# Shaping an antibody against a sesame S-protein homolog

The target is an S-protein homolog from Sesamum, possibly a single domain of it. Its site is mostly strands with adjoining loops, mixing aromatic and charged side chains.

Target sequence: MRKYEVHVVNNLPERSPSLFVHCASKDQELINSTLSVHADYNWHFTMKFGATTIFFCRFWWGSKDKSFEVFNSKISYLCDWDGEIKDGICAWSVQEDGFYFANQIQPRGLRKMYGWT

Starting antibody Fv: VH: DVQLQESGPSLVKPSQTLSLTCSVTGDSLTNEFWSWIRKFPGNRLEYMGYVVSDVITYYNPSLKSRISITRDTSKNQYYLDLNSVTTEDTATYYCANDNTLYWGQGTLVTVSA VL: DIVLTQSPATLSVTPGNSVSLSCRASQSVDYLLHWYQQKSHESPRLLIKYASTLESGIPSRFSGSGSGTDFTLSINSVETEDFGMYFCQQMFQLPYTFGGGTKLEIK

Predicted structure:
Amino acid sequence: MRKYEVHVVNNLPERSPSLFVHCASKDQELINSTLSVHADYNWHFTMKFGATTIFFCRFWWGSKDKSFEVFNSKISYLCDWDGEIKDGICAWSVQEDGFYFANQIQPRGLRKMYGWT
Amino acid sequence: DVQLQESGPSLVKPSQTLSLTCSVTGDSLTNEFWSWIRKFPGNRLEYMGYVVSDVITYYNPSLKSRISITRDTSKNQYYLDLNSVTTEDTATYYCANDNTLYWGQGTLVTVSA
Amino acid sequence: DIVLTQSPATLSVTPGNSVSLSCRASQSVDYLLHWYQQKSHESPRLLIKYASTLESGIPSRFSGSGSGTDFTLSINSVETEDFGMYFCQQMFQLPYTFGGGTKLEIK
């Protein structure tokens, strides 16, 4: 079994409309509120080997919208897991031009995964 | 363009299950919230719930024990099942996309003995 | 649940005049409020999303304003095709909820 942390970090400009974030998993609601600029919304979970854990998030920023799976089996392979005492980190940065992923909270070389709709 | 179309029976007897289909054309079901909304006589609207991904759903607590929303991406359809209906479930039922805010045409379902 | 109260319930207007429709929320919904028009036997049509963003294809005589708890849909120079029902929807907190509607009718 592997332990993971998923982070959703608001890195948008401060003088914009509020970022609203709705995240959910099977039969469970997570965040469903505004997320302050620079805030890090995160949660931890344990995934059994071969499991199909999915977390889905929707983001609103002014007239912009985007939704996607912030965690699934494919994303889990991008989250660095050392197998000793550290959780696998799956960090999403919400930015003005889209959504960036890293396997650590303050990374170099962020990978842009999606743009806004 | 994306279009949503409800289909199913117009008359259901009390205690039966109301089953509706939403057929989606012009886009796939992936990565968006697909919902059911109903309008009662007298124009009151009620958000019933959504499905996103195959396993993530939300059901209005007023309906939680009676409602199921599922999808079939291979048919580009999603479904409403409402169990144990009464005459108070008589309404026009709409499917809708919560991301685009587009609605289907609606289908009137009457629950009557 | 968040209650949306629309006023007035019915609004009679002579074509060419301007009107404003009110939607009031029982608690803040920030900017996550949408406006729809529904004519008899038709599906709801999105007019304004996120309080003030005009939907593509909607005439510019429609506009939305407000945030938090108080929202207004404005129609400048009402045309005959504008008569029908108007309702607001909040998508800030589940379950999402709707206003009771305002009927816009010819005076």

All structures and binding outcomes here are computed rather than measured. Numbering runs sequentially along each chain. Binder residues are marked VH or VL, and unmarked residues belong to the target.

## The strand face around F56 and R58

How do I to W at VH position 56 and M to D at VL position 91 alter the interaction?

Prediction: It is greatly diminished, so the start remains the running best. VH I56 rests against A24, S25 and I54, while VL M91 grazes R58. The mutant cannot be placed reliably, leaving open whether the added bulk, the charge or both are responsible.

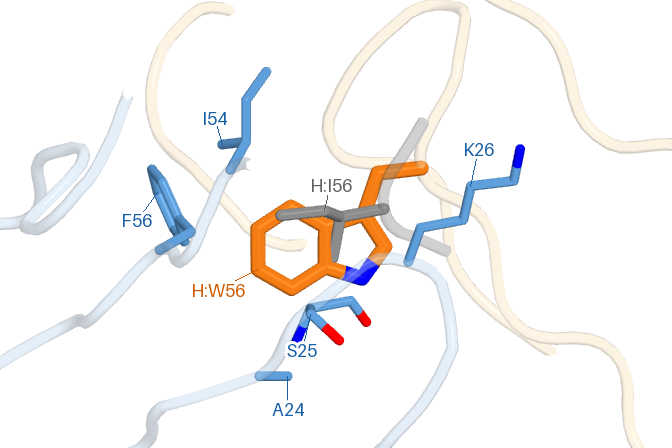
I to W at VH position 56 near A24, S25 and I54, with the old side chain gray, the new one orange and target residues blue. Here and below, any dashes link polar atoms that lie close in one sampled model; the discussion ignores those that don't recur across predictions.

How does a mutant with F to Y at VH position 33, V to D at VH position 55 and L to G at VH position 101 stack up?

Prediction: Ahead of the running best, and all three mutations carry forward. VH Y33 keeps a ring against F56 and R58 but leaves H22. VH D55 settles against K26, which valine only brushed, plausibly helped by their opposite charges. VH position 101 makes no lasting contact either way. Elsewhere, VL Y50 gains contact with D65 and VH Y50 loses its hydrogen bond to E29. No single mutation can be credited.

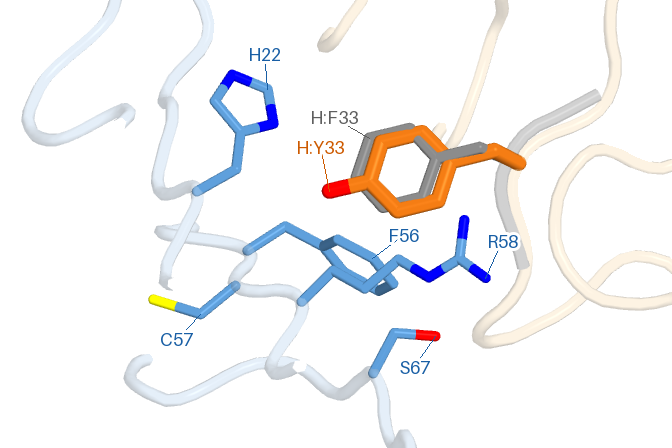
F to Y at VH position 33, with H22, F56 and R58.

Does the binder hold more tightly with Y to L at VH position 33, L to F at VL position 32 and T to N at VL position 53?

Prediction: No, binding is far weaker. In the running best, VH Y33 meets F56 and R58, VL L32 meets F20 and W60, and VL T53 meets S63. Losing a flat ring beside arginine may hurt, but the mutant yields no dependable structure to check.

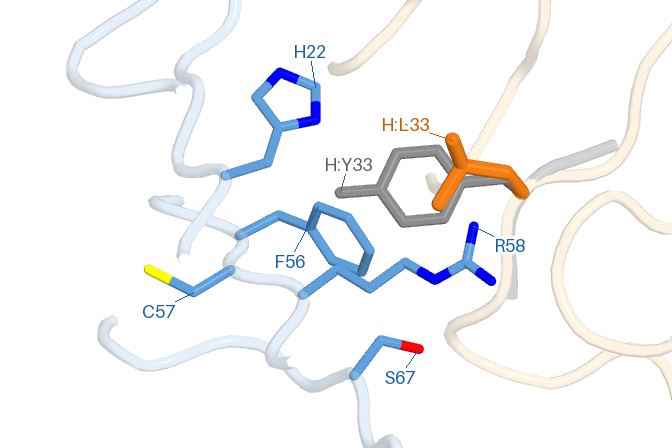
Y to L at VH position 33, beside F56 and R58.

## Around W60, D65 and S67

Will N to H at VH position 99 and T to I at VL position 53 let the binder engage more strongly?

Prediction: No, much less strongly. VH N99 hydrogen-bonds to S67, whereas histidine bonds to D65 and touches T117. VL position 53 stays against S63, but VL Y50 stops packing against D65. The new bond apparently fails to repay these losses, though neither mutation is tested alone.

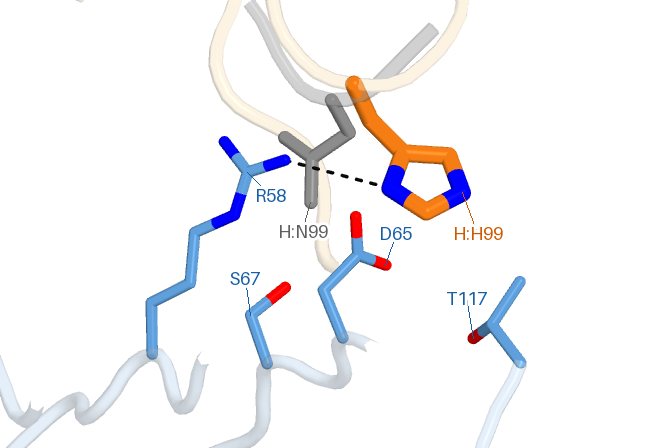
N to H at VH position 99, with D65, S67 and T117.

Would a mutant with Y to R at VH position 33, Y to Q at VH position 50 and N to Y at VH position 99 be preferred?

Prediction: No, the running best binds far better. The mutations replace the ring on F56 and R58, a faint contact with H22, and the asparagine bonded to S67. No trustworthy arrangement emerges, so repulsion between VH R33 and R58 is only a possibility.

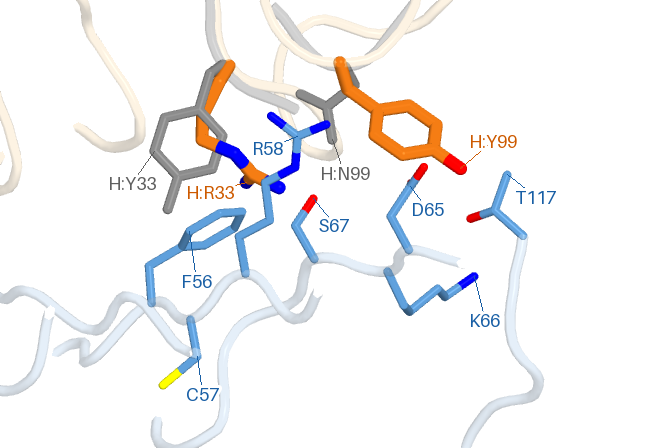
Y to R at VH position 33 and N to Y at VH position 99, overlaid on the earlier pose near F56, R58 and S67.

What does M to D at VL position 91 do to the interaction on its own?

Prediction: It diminishes it sharply. Methionine skims R58 and W60. Aspartate gains a hydrogen bond to W60, but VL Y50 loses its bond and packing with D65 while picking up G62. Stripping water from a charge beside tryptophan probably costs more than one hydrogen bond returns.

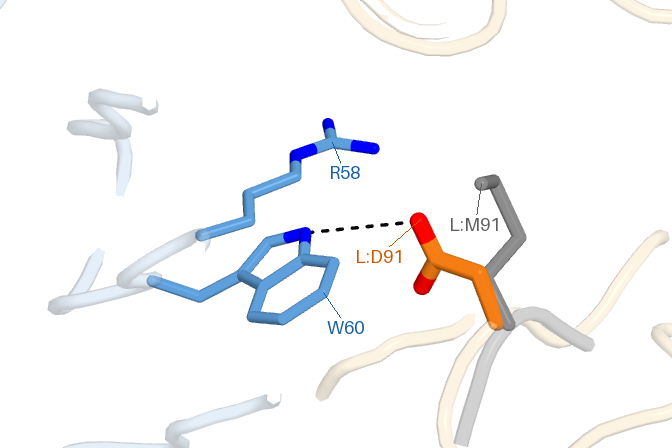
M to D at VL position 91, beside R58 and W60.

Where does a mutant with N to Y at VH position 99, L to V at VL position 32 and Y to F at VL position 50 stand?

Prediction: Behind the running best. VH Y99 trades the S67 bond for contact with R58 and W60, and the shorter VL V32 keeps F20 but loses W60. VL F50 lies against F20 and W60, lacking the hydroxyl that bonded to D65. The binder shifts, gaining a salt bridge from VH E32 to R58 but losing VL Y31's bonds to the backbone of S18, W60 and G62. The lost hydrogen bonds seem to outweigh the gains.

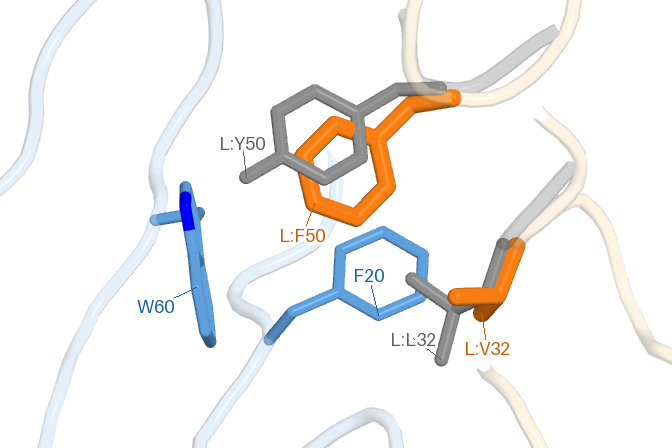
Y to F at VL position 50 and L to V at VL position 32 near F20 and W60, with the old binder overlaid on the new pose.

## The flanks at F20, K26 and E69

Is binding tighter with L to S at VH position 29 and F to R at VL position 92?

Prediction: Yes, and this becomes the running best. VL R92 lies against F20 as phenylalanine did, a pairing that suits a cation and a ring. VH position 29 has no consistent contact before or after. Elsewhere, VH S53 gains a hydrogen bond to E69 and VH D55 a salt bridge to K26, so the benefit may be indirect and could come from either mutation.

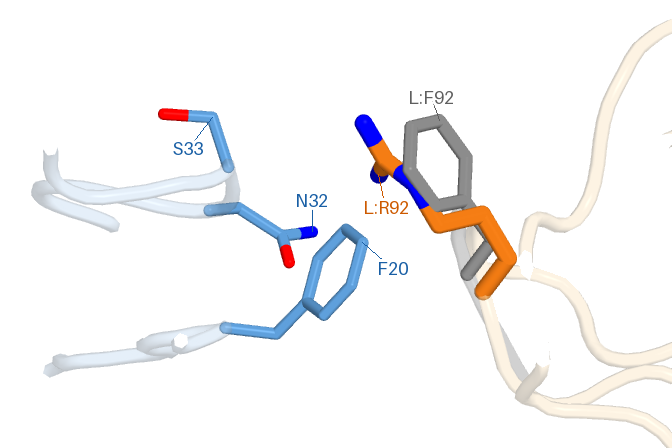
F to R at VL position 92, with F20, N32 and S33.

Will I to L at VH position 56 strengthen engagement?

Prediction: No, it weakens it. Isoleucine covers A24, S25 and I54, while leucine retains only S25, and neighbouring VH D55 loses its hold on K26. The two side chains are the same size, so the position of the branch probably matters.

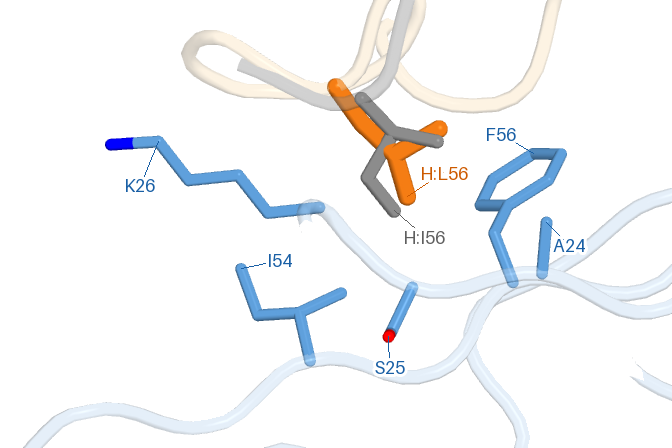
I to L at VH position 56, near A24, S25, K26 and I54.

Would N to P at VH position 31 be favored?

Prediction: No, the running best binds much better. VH N31 touches F56 and F68, and its backbone hydrogen-bonds to S67. Proline keeps only F56, and the salt bridge to K26 also disappears. Proline restricts the backbone and lacks an amide hydrogen, either of which could disturb this loop.

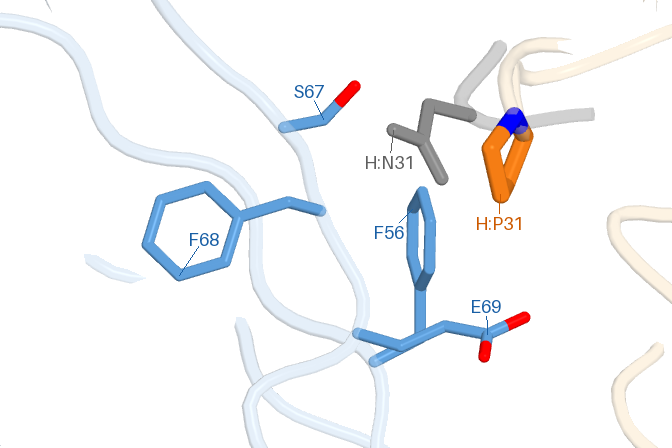
N to P at VH position 31, with F56, S67 and F68.

How do D to S at VH position 55 and R to F at VL position 92 affect the interaction?

Prediction: They leave it essentially unaltered, and the running best stays. Serine gives up the salt bridge and hardly reaches K26. VL F92 keeps F20 and adds a backbone hydrogen bond to N32, though VL D30 and VL Y31 leave F20. The changes may offset each other, or each may matter little.

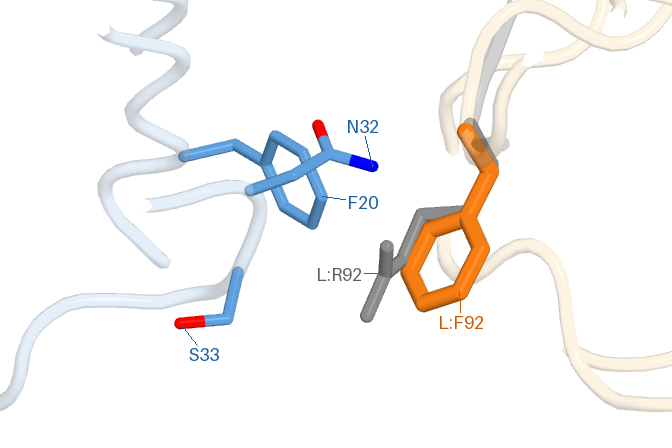
R to F at VL position 92, beside F20 and N32.

How does a mutant with S to G at VH position 53 and I to F at VH position 56 compare?

Prediction: Far behind the running best. Glycine loses serine's bond to E69. VH F56 reaches S25, K26, I54 and the target's F56 but leaves A24, and VH D55 no longer packs against K26. New bonds from VL R92 to N32 do not rescue it. The missing hydroxyl, a looser loop or the bulky ring could each contribute.

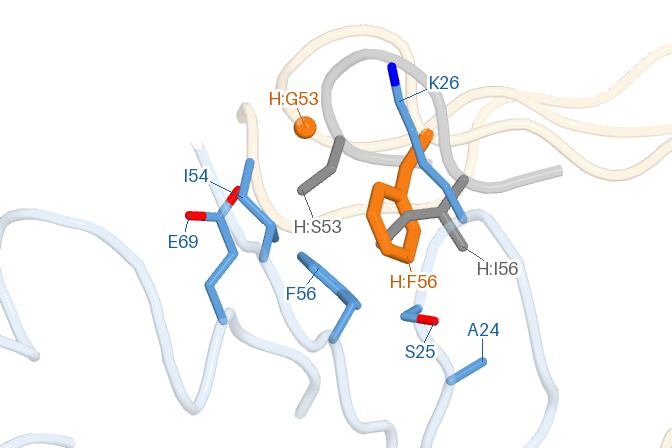
I to F at VH position 56 and S to G at VH position 53, with K26, I54 and E69.

## The aromatic patches and their rim

Does M to I at VL position 91 make binding tighter?

Prediction: Yes, and the mutation is kept. Isoleucine sits against W60, which methionine only skimmed, and VL Y31 gains contact with W61. Given aspartate's poor showing here, the position appears to favor a well-fitted nonpolar side chain over a charged hydrogen-bond partner.

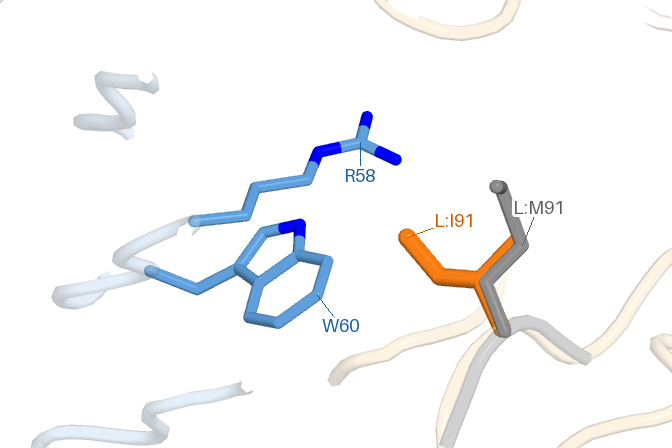
M to I at VL position 91, beside R58 and W60.

Will N to V at VH position 31, V to M at VH position 52 and D to H at VH position 98 let the binder engage more strongly?

Prediction: No, far less strongly. VH N31 and VH V52 both lean on F56, while the backbones of VH N31 and VH D98 bond to S67 and R58 respectively. The mutant's placement is too uncertain for contacts to explain the loss.

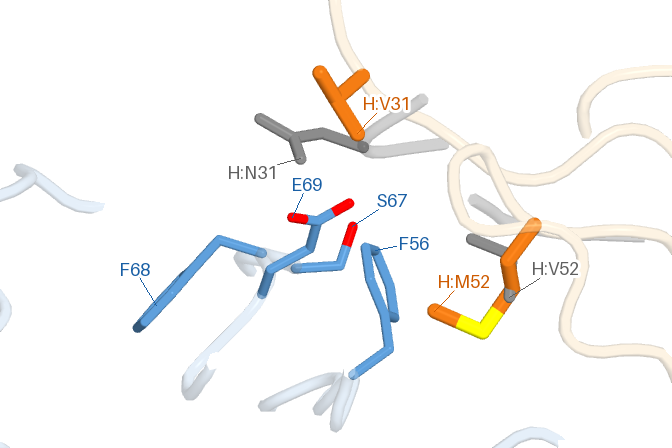
N to V at VH position 31 and V to M at VH position 52, overlaid on the earlier pose near F56, S67 and F68.

Would S to L at VH position 53 with D to S at VL position 30 be preferred?

Prediction: No, the running best binds far better. Leucine cannot make serine's bond to E69 and merely brushes P17, while VL S30 loses aspartate's contact with F20. The binder shifts, shedding contacts with R58, W61 and F68, which suggests that one or both original residues help orient it.

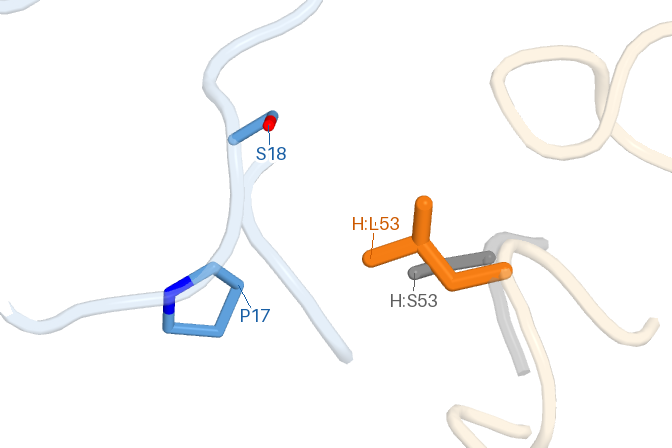
S to L at VH position 53 near P17 and S18, with the old binder overlaid on the new pose.

## The whole interface

The overall best is the mutant that adds M to I at VL position 91, and it is predicted to bind far better than the start. It also inherits VH S29, VH Y33, VH D55, VH G101 and VL R92.

Final sequences: VH: DVQLQESGPSLVKPSQTLSLTCSVTGDSSTNEYWSWIRKFPGNRLEYMGYVVSDDITYYNPSLKSRISITRDTSKNQYYLDLNSVTTEDTATYYCANDNTGYWGQGTLVTVSA VL: DIVLTQSPATLSVTPGNSVSLSCRASQSVDYLLHWYQQKSHESPRLLIKYASTLESGIPSRFSGSGSGTDFTLSINSVETEDFGMYFCQQIRQLPYTFGGGTKLEIK

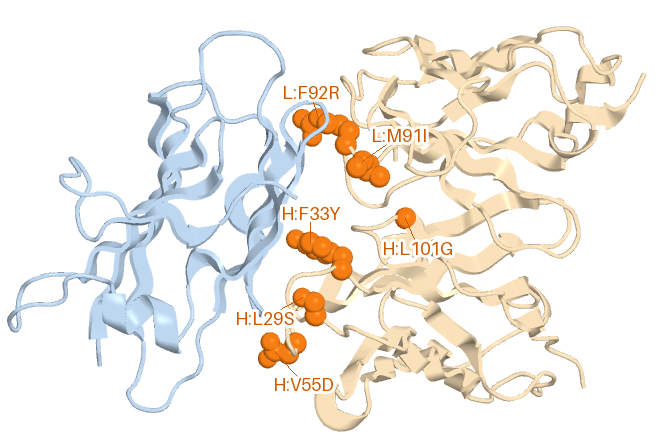
The final complex, with the target pale blue, the binder pale orange and side chains that differ from the start as orange spheres.

The predictions favor closely fitted packing: an aromatic ring at VH position 33 against F56 and R58, isoleucine at VH position 56 against A24 and S25, and isoleucine at VL position 91 against W60. Single mutations support both isoleucines. VH V52 on F56 and VL L32 on F20 and W60 extend this surface, though neither is tested alone.

Around it, they favor keeping the hydrogen bonds from VH N31 and VH N99 to S67, VH S53 to E69, VH D98's backbone to R58, VL Y50 to D65, and VL Y31 to the target's backbone. VH position 55 and VL position 92 look more tolerant.

They disfavor aspartate at VL position 91, proline at VH position 31 and leucine at VH position 56. With less certainty, because other mutations came along, they also disfavor rings at VH positions 56 and 99.